# Mutating a nanobody against a Caballeronia DUF1488 family protein

Target, a DUF1488 family protein from Caballeronia: MSADQRGVTFVLASKYGSVECTILRATLEACFWLPPNADDAKTLKIFHDGADRIQAIALRKLLAHPAARLELTTADFLRG

Starting nanobody, numbered sequentially along the chain: QVKLEESGGGSVQAGGSLRLSCAASGHIDSSYIMGWFRQVPGKEREGVARIRTGGILMWYADSVRDRFTISQDNAKNTVYLQMNSLKLEDTAIYYCTLTPRGRGPGGPDYEVWGQGTQVTVSS

In silico complex, binder last:
Amino acid sequence: MSADQRGVTFVLASKYGSVECTILRATLEACFWLPPNADDAKTLKIFHDGADRIQAIALRKLLAHPAARLELTTADFLRG
Amino acid sequence: QVKLEESGGGSVQAGGSLRLSCAASGHIDSSYIMGWFRQVPGKEREGVARIRTGGILMWYADSVRDRFTISQDNAKNTVYLQMNSLKLEDTAIYYCTLTPRGRGPGGPDYEVWGQGTQVTVSS
């Protein structure tokens, strides 16, 4: 498995079509306890283990600000 | 116990399309991740695509994004991988996988693997 240096990119299917999303590495570190020097395999494991919360937050952000691309930052997860 | 059956592999010319299917049977929890890994002999396996139950969140490897689409049939416990614009480097054995959701960090994941299906892309 691989992830890029910036974070993990994934796709959300919605009734308005597909949205490309990225959860930033800094967000995974701050909100999902990703170690700072984690390799791609560990990063993807943390992403997939946390995907329920990531999905919920991404959908909420998309509903508030419809876009073709979405970026998830630490601020998005601090509001619950 | 969960069992996975893959189908849909075969040979195709570059630029062509194939559709893989993976049907899960047995006792299946309501929350899991299904998807595909692939392996070229002599190389490490790599993740190709994954979909979580509910069908809303999908992940793709960078090498297949925009060409492959994973989808789910809710009624049949089946996931599909539509592979378009196939390239020579897509030649591999494709393995369906199922992973229970909710396993914590650091523990070994329980994973179910299919037998694999050969995809061969020729010029």
């Amino acid at each position: 498995m691989s992830a890029d240096q910036r974070g993990v990119t994934f796709v959300l299917a919605s009734k308005y079509g597909s949205v490309e999303c990225t959860i930033l590495r800094a967000t995974l570190e701050a909100c999902f306890w990703l170690p700072p020097n984690a390799d791609d395999a560990k990063t993807l494991k943390i992403f997939h283990d946390g995907a329920d919360r990531i999905q919920a937050i991404a959908l909420r952000k998309l509903l508030a600000h419809p876009a073709a691309r979405l970026e998830l930052t630490t601020a998005d997860f601090l509001r619950g | 116990q969960v069992k996975l059956e893959e189908s849909g592999g075969g040979s195709v010319q570059a630029g062509g399309s194939l559709r893989l299917s993976c049907a899960a049977s047995g006792h299946i929890d309501s929350s899991y991740i299904m998807g595909w890994f692939r392996q070229v002999p002599g190389k490490e396996r790599e993740g190709v695509a994954r979909i979580r139950t509910g069908g809303i969140l999908m992940w793709y490897a960078d090498s297949v994004r925009d060409r492959f689409t994973i989808s789910q049939d809710n009624a049949k416990n089946t996931v599909y991988l539509q592979m378009n614009s196939l390239k020579l480097e897509d030649t591999a054995i494709y393995y369906c996988t199922l992973t229970p959701r909710g396993r914590g960090p650091g523990g070994p994941d329980y994973e179910v693997w299919g037998q694999g299906t050969q995809v061969t892309v020729s010029s």

All structures and changes in binding described here are computed predictions, and none has been checked by experiment.

## 1. L57->H

Adding L57->H to the starting nanobody should make binding much weaker. In CDR2, L57 rests against the target's F10, L12, F47 and Q55, whereas the histidine variant cannot be docked reliably. A polar ring probably suits this largely hydrophobic patch poorly. The starting design remains the parent, the best design so far.

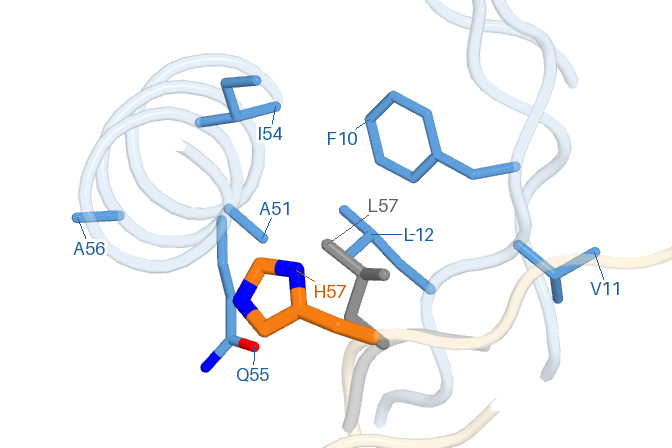
L57->H laid onto the parent's pose near target F10, L12 and Q55, with the old side chain gray, the new one orange and target residues blue. Each close-up shows one of several predicted models, with close polar atoms joined by dashes; the text follows the consensus of the predictions, so the two can differ.

## 2. R52->L/L57->M

Swapped into the parent, R52->L/L57->M is not expected to alter binding appreciably. In CDR2, position 52 trades a salt bridge with target D52 for packing against A51 and D52. M57 keeps target F10, F47 and Q55, exchanges L12 for A51 and adds a backbone hydrogen bond to Q55. Framework R65 leaves target T9. Gains and losses may cancel, and the parent stays.

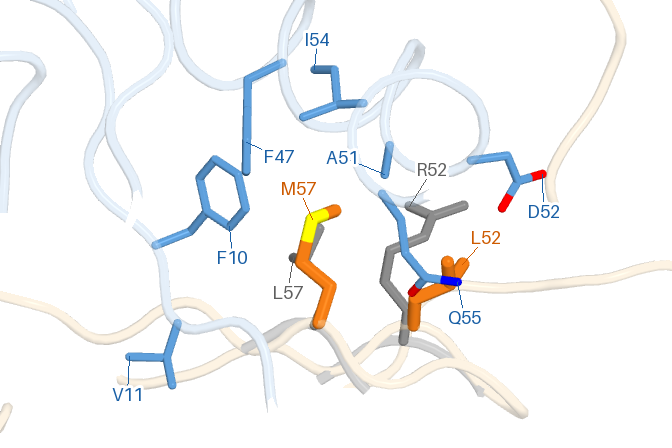
R52->L/L57->M beside target F10, F47, A51, D52 and Q55.

## 3. I56->T/M58->L

I56->T/M58->L in the nanobody: likely a far poorer binder than the parent. These CDR2 residues form backbone hydrogen bonds with a target strand, I56 with A13 and M58 with V11. I56 also leans on the helical target residues Q55 and L59. The variant has no dependable pose and is dropped. Threonine's polarity or leucine's different shape could be responsible.

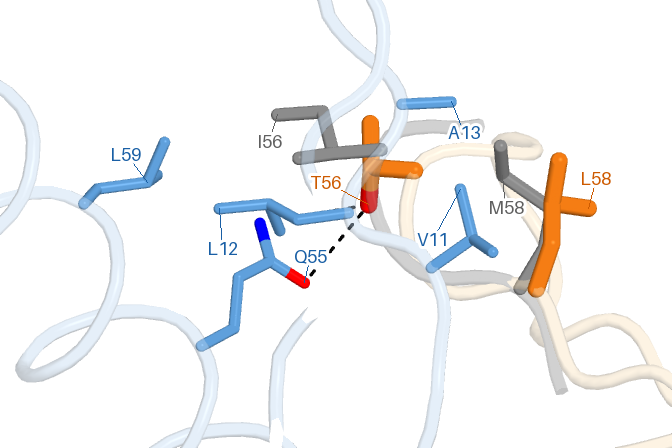
I56->T/M58->L with target V11, A13, Q55 and L59.

## 4. R52->L

In silico, R52->L alone should raise affinity for the target. The salt bridge to target D52 gives way to packing against A51, D52 and Q55, while the binder's I56 and L57 gain backbone hydrogen bonds to Q55. Leucine seems to seat CDR2 more snugly on the helix, which suggests that L57->M offset this benefit in variant 2. This becomes the parent.

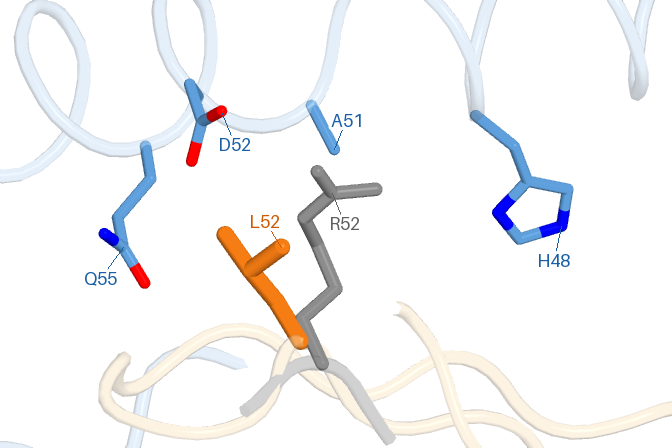
R52->L facing target A51, D52 and Q55.

## 5. W59->Q

Next to the parent, the W59->Q variant is predicted to bind much worse. The CDR2 tryptophan covers target M1, L44, F47 and H48, and with glutamine no convincing complex emerges. A smaller, polar side chain presumably cannot replace the broad indole face. W59 stays.

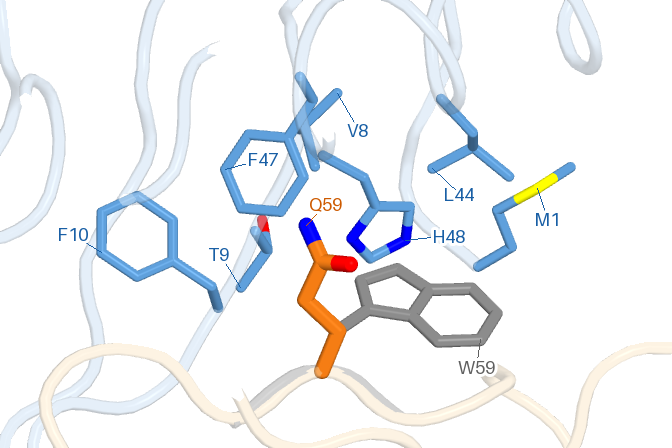
W59->Q laid onto the parent's pose near target M1, L44, F47 and H48.

## 6. L52->A

If the binder undergoes L52->A, its complex is expected to form far less readily. The parent's leucine spans target A51, D52 and Q55, but the alanine variant's placement is uncertain. A methyl group is probably too short to reach across that surface, so leucine's advantage appears to go beyond removing arginine's charge. L52 is retained.

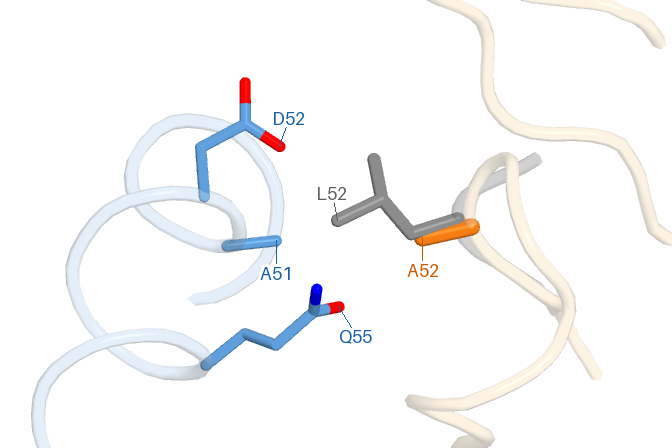
L52->A beside target A51, D52 and Q55.

## 7. I28->T/I56->V

Adding I28->T/I56->V should make binding tighter. Position 28, in CDR1, has no lasting target contact before or after. V56 gives up target L12 but still touches A13, Q55 and L59 and preserves the backbone hydrogen bonds to A13 and Q55. The smaller branched side chain appears sufficient, though the contacts do not explain the gain and neither mutation can be credited alone. Both carry forward.

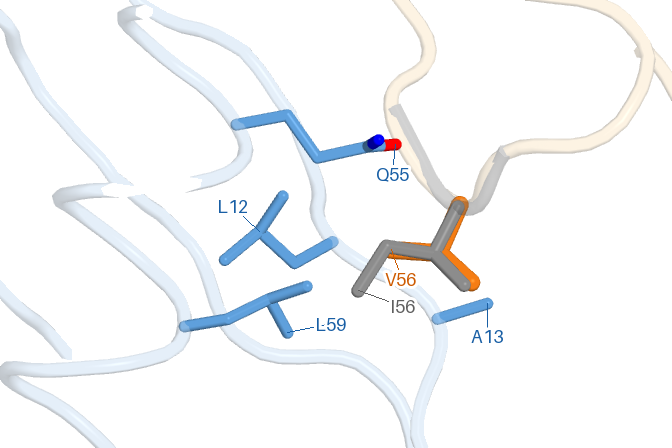
I56->V among target L12, A13, Q55 and L59.

## 8. P100->R/G107->E/Y110->L

Introduced into the parent, P100->R/G107->E/Y110->L boosts predicted binding. None of the new CDR3 residues holds a steady contact with the target, and the backbone hydrogen bond from G107 to target K45 disappears. Binder R101 moves from a salt bridge with target D52 to packing on D49, L57 picks up target A51, and R65 loses target T9. A reshaped CDR3 may be the cause, but individual contributions are unresolved. All three mutations enter the parent.

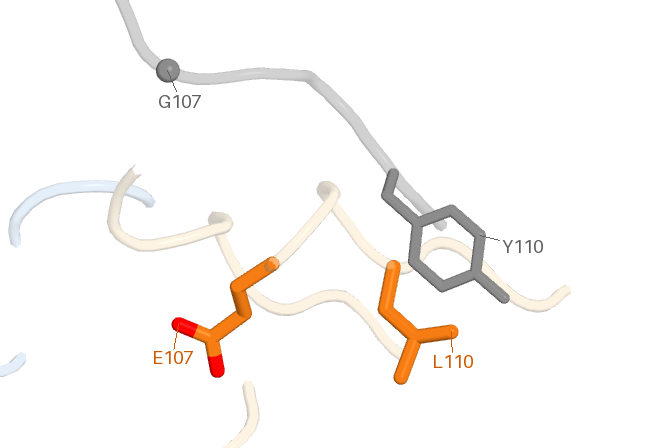
G107->E/Y110->L with the old binder laid onto the new pose and no target residue near enough to draw.

## 9. D29->S/M58->A

D29->S/M58->A in the nanobody: likely a much poorer binder than the parent. D29, in CDR1, makes no persistent contact, while M58 lies against target V11 and A13 and pairs with the V11 backbone. The variant yields no trustworthy pose. Lost packing at 58 is the more obvious suspect, although D29->S may contribute. Neither is kept.

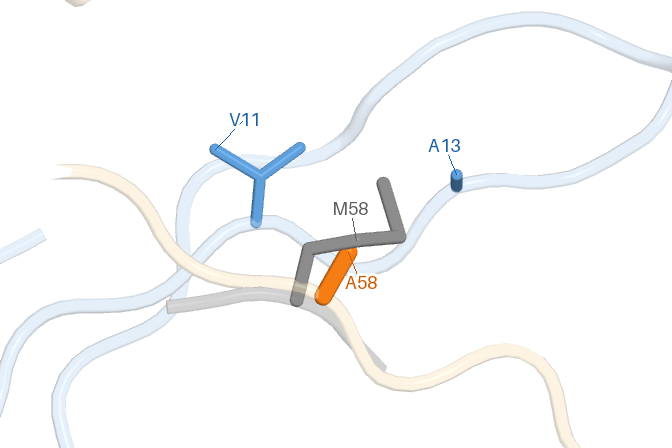
M58->A next to target V11 and A13.

## 10. T99->S

In silico, T99->S should leave affinity about unchanged. Neither threonine nor serine at this CDR3 position engages the target consistently, so removing a methyl group plausibly matters little. The parent keeps T99.

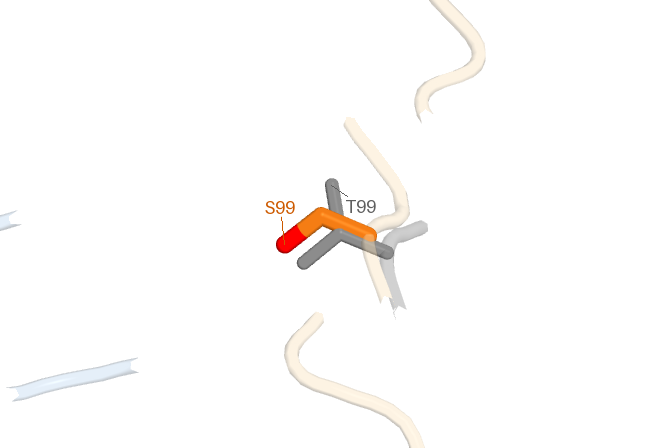
T99->S, with no target residue close enough to show.

## 11. W59->L

Compared with the parent, the W59->L variant is modelled as binding far worse. The nanobody adopts a different pose, in which its position 59 meets target L62 and L63 instead of L44, F47 and H48. Together with the glutamine result, this suggests that the original site needs tryptophan's size and flat shape as well as hydrophobicity. The variant is discarded.

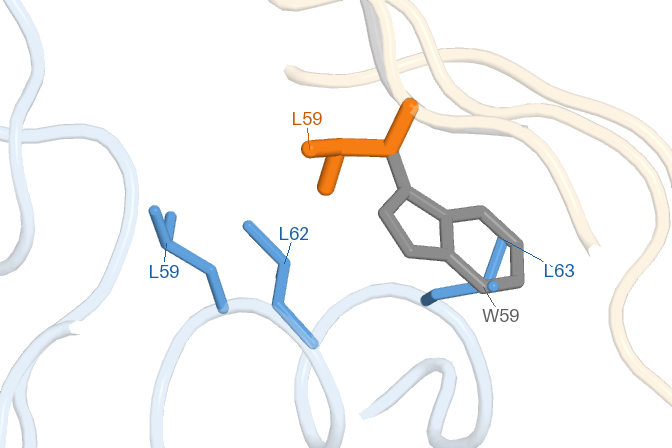
W59->L near target L59, L62 and L63, with the old binder laid onto the new pose.

## 12. M58->W

If the binder undergoes M58->W, the complex should form much less readily. Methionine fits along target V11 and A13, whereas tryptophan leaves the binding mode unresolved. The bulky ring may prevent the close approach needed for backbone pairing with V11. M58 stays.

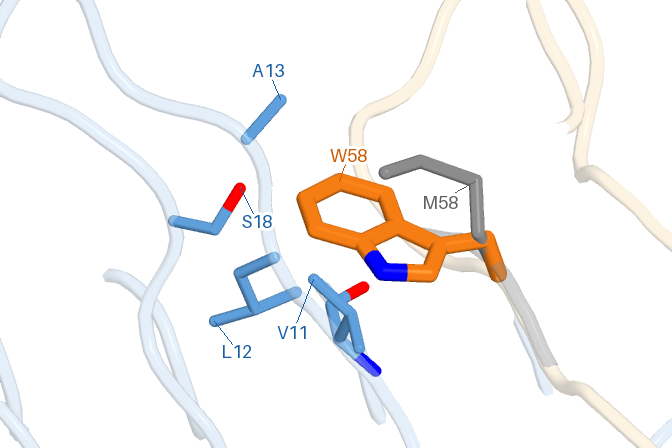
M58->W laid onto the parent's pose near target V11, L12, A13 and S18.

## 13. L57->F

Adding L57->F should make binding much weaker. The parent's leucine nestles among target F10, L12, F47, A51 and Q55, with a backbone hydrogen bond to Q55. Phenylalanine, like histidine, gives no reliable complex. Since this ring is nonpolar, shape may be the shared problem in a pocket between strand and helix. L57 is retained.

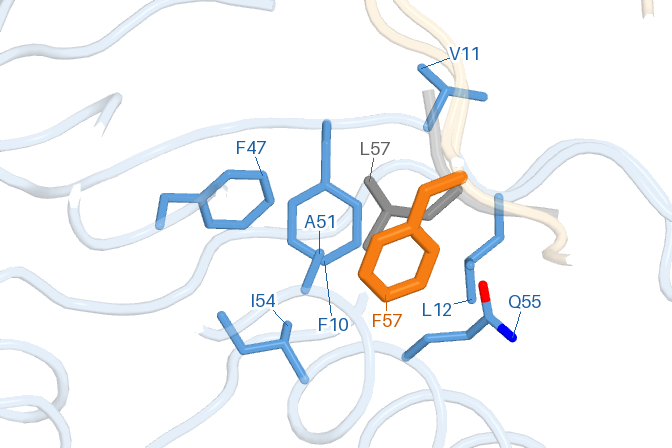
L57->F among target F10, L12, F47, A51 and Q55.

## 14. R50->S

Swapped into the parent, R50->S is predicted to strengthen binding. In CDR2, arginine only packs against target H48, while serine keeps that contact and adds a hydrogen bond. Binder I33 gains target A51 and R65 regains T9, although L57 loses target L12 and A51 and W59 loses H48. A short hydroxyl side chain seems a better partner for the histidine than a long cationic one. This is the new parent.

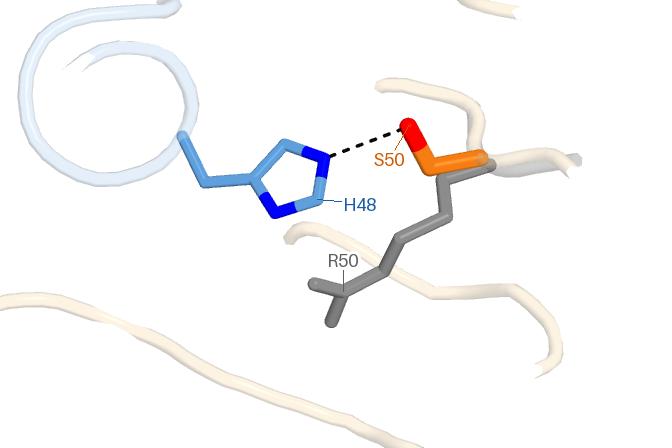
R50->S facing target H48.

## 15. M58->V

M58->V in the nanobody: likely on par with the parent. Valine preserves the backbone hydrogen bond with target V11 but gives up packing on V11 and A13. Binder V56 and L57 pick up target L12 and A51, respectively, while Y60 and R65 lose target V11 and T9. Valine's preference for strand conformations may compensate, so methionine's packing appears dispensable in this setting. The parent is unchanged.

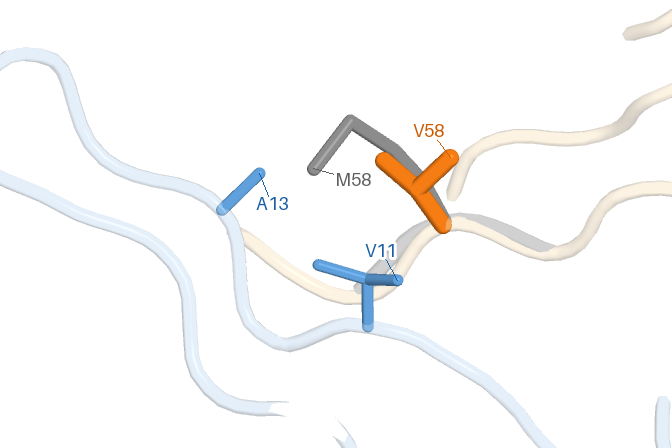
M58->V alongside target V11 and A13.

## 16. L52->N/G55->E/L57->I

In silico, L52->N/G55->E/L57->I should sharply lower affinity. N52 only grazes target Q55, abandoning A51 and D52. Binder E55 hydrogen-bonds to Q55, which glycine scarcely reached. I57 still contacts target F10, F47 and Q55, but the backbone hydrogen bonds from positions 56 and 57 to Q55 vanish. Binder I33 and S50 also lose packing on target A51 and H48. CDR2 appears to loosen from the helix, though no single mutation can be blamed. The parent stands.

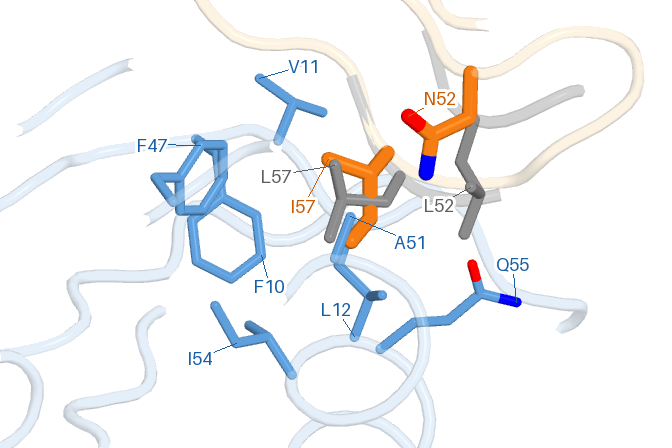
L52->N/L57->I near target F10, F47, A51 and Q55.

## The best design and what the target wants

Variant 14 is the best overall, carrying I28->T/R50->S/R52->L/I56->V/P100->R/G107->E/Y110->L. It is predicted to bind far better than the starting nanobody, with a confidently modelled interface.

Final sequence: QVKLEESGGGSVQAGGSLRLSCAASGHTDSSYIMGWFRQVPGKEREGVASILTGGVLMWYADSVRDRFTISQDNAKNTVYLQMNSLKLEDTAIYYCTLTRRGRGPGEPDLEVWGQGTQVTVSS

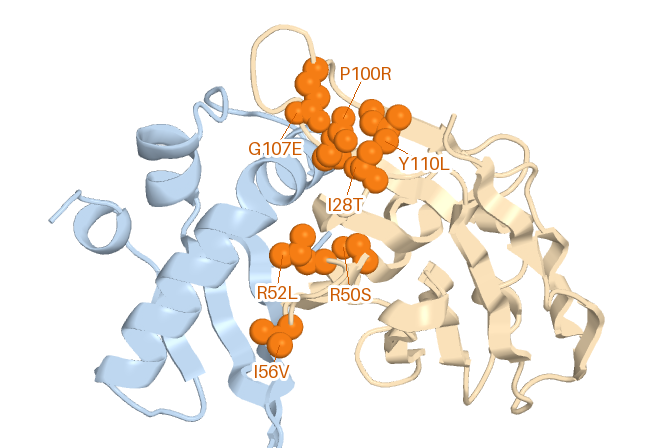
The whole final complex, with the target pale blue, the binder pale orange and side chains that differ from the start as orange spheres.

The predictions favor an interface carried by CDR2, which pairs through its backbone with the target strand at V11 and A13 and packs against the helical face running from L44 to L59. Binder I33, F37, Y60, R65 and R101 supply surrounding contacts.

On the binder, position 50 favors serine, able to hydrogen-bond with target H48. Position 52 favors leucine across target A51, D52 and Q55, even at the cost of a salt bridge. Position 56 accommodates valine or isoleucine, and position 58 methionine or valine. Position 57 does best with leucine against target F10 and F47, and position 59 with tryptophan over target L44 and F47. The CDR3 combination of R100, E107 and L110 is favored as a set, without steady contacts of its own.

The predictions argue against alanine at 52, rings at 57, tryptophan at 58, and glutamine or leucine at 59. Asparagine at 52, glutamate at 55, threonine at 56, isoleucine at 57, and leucine or alanine at 58 fare badly only as parts of combinations, so their individual effects remain uncertain.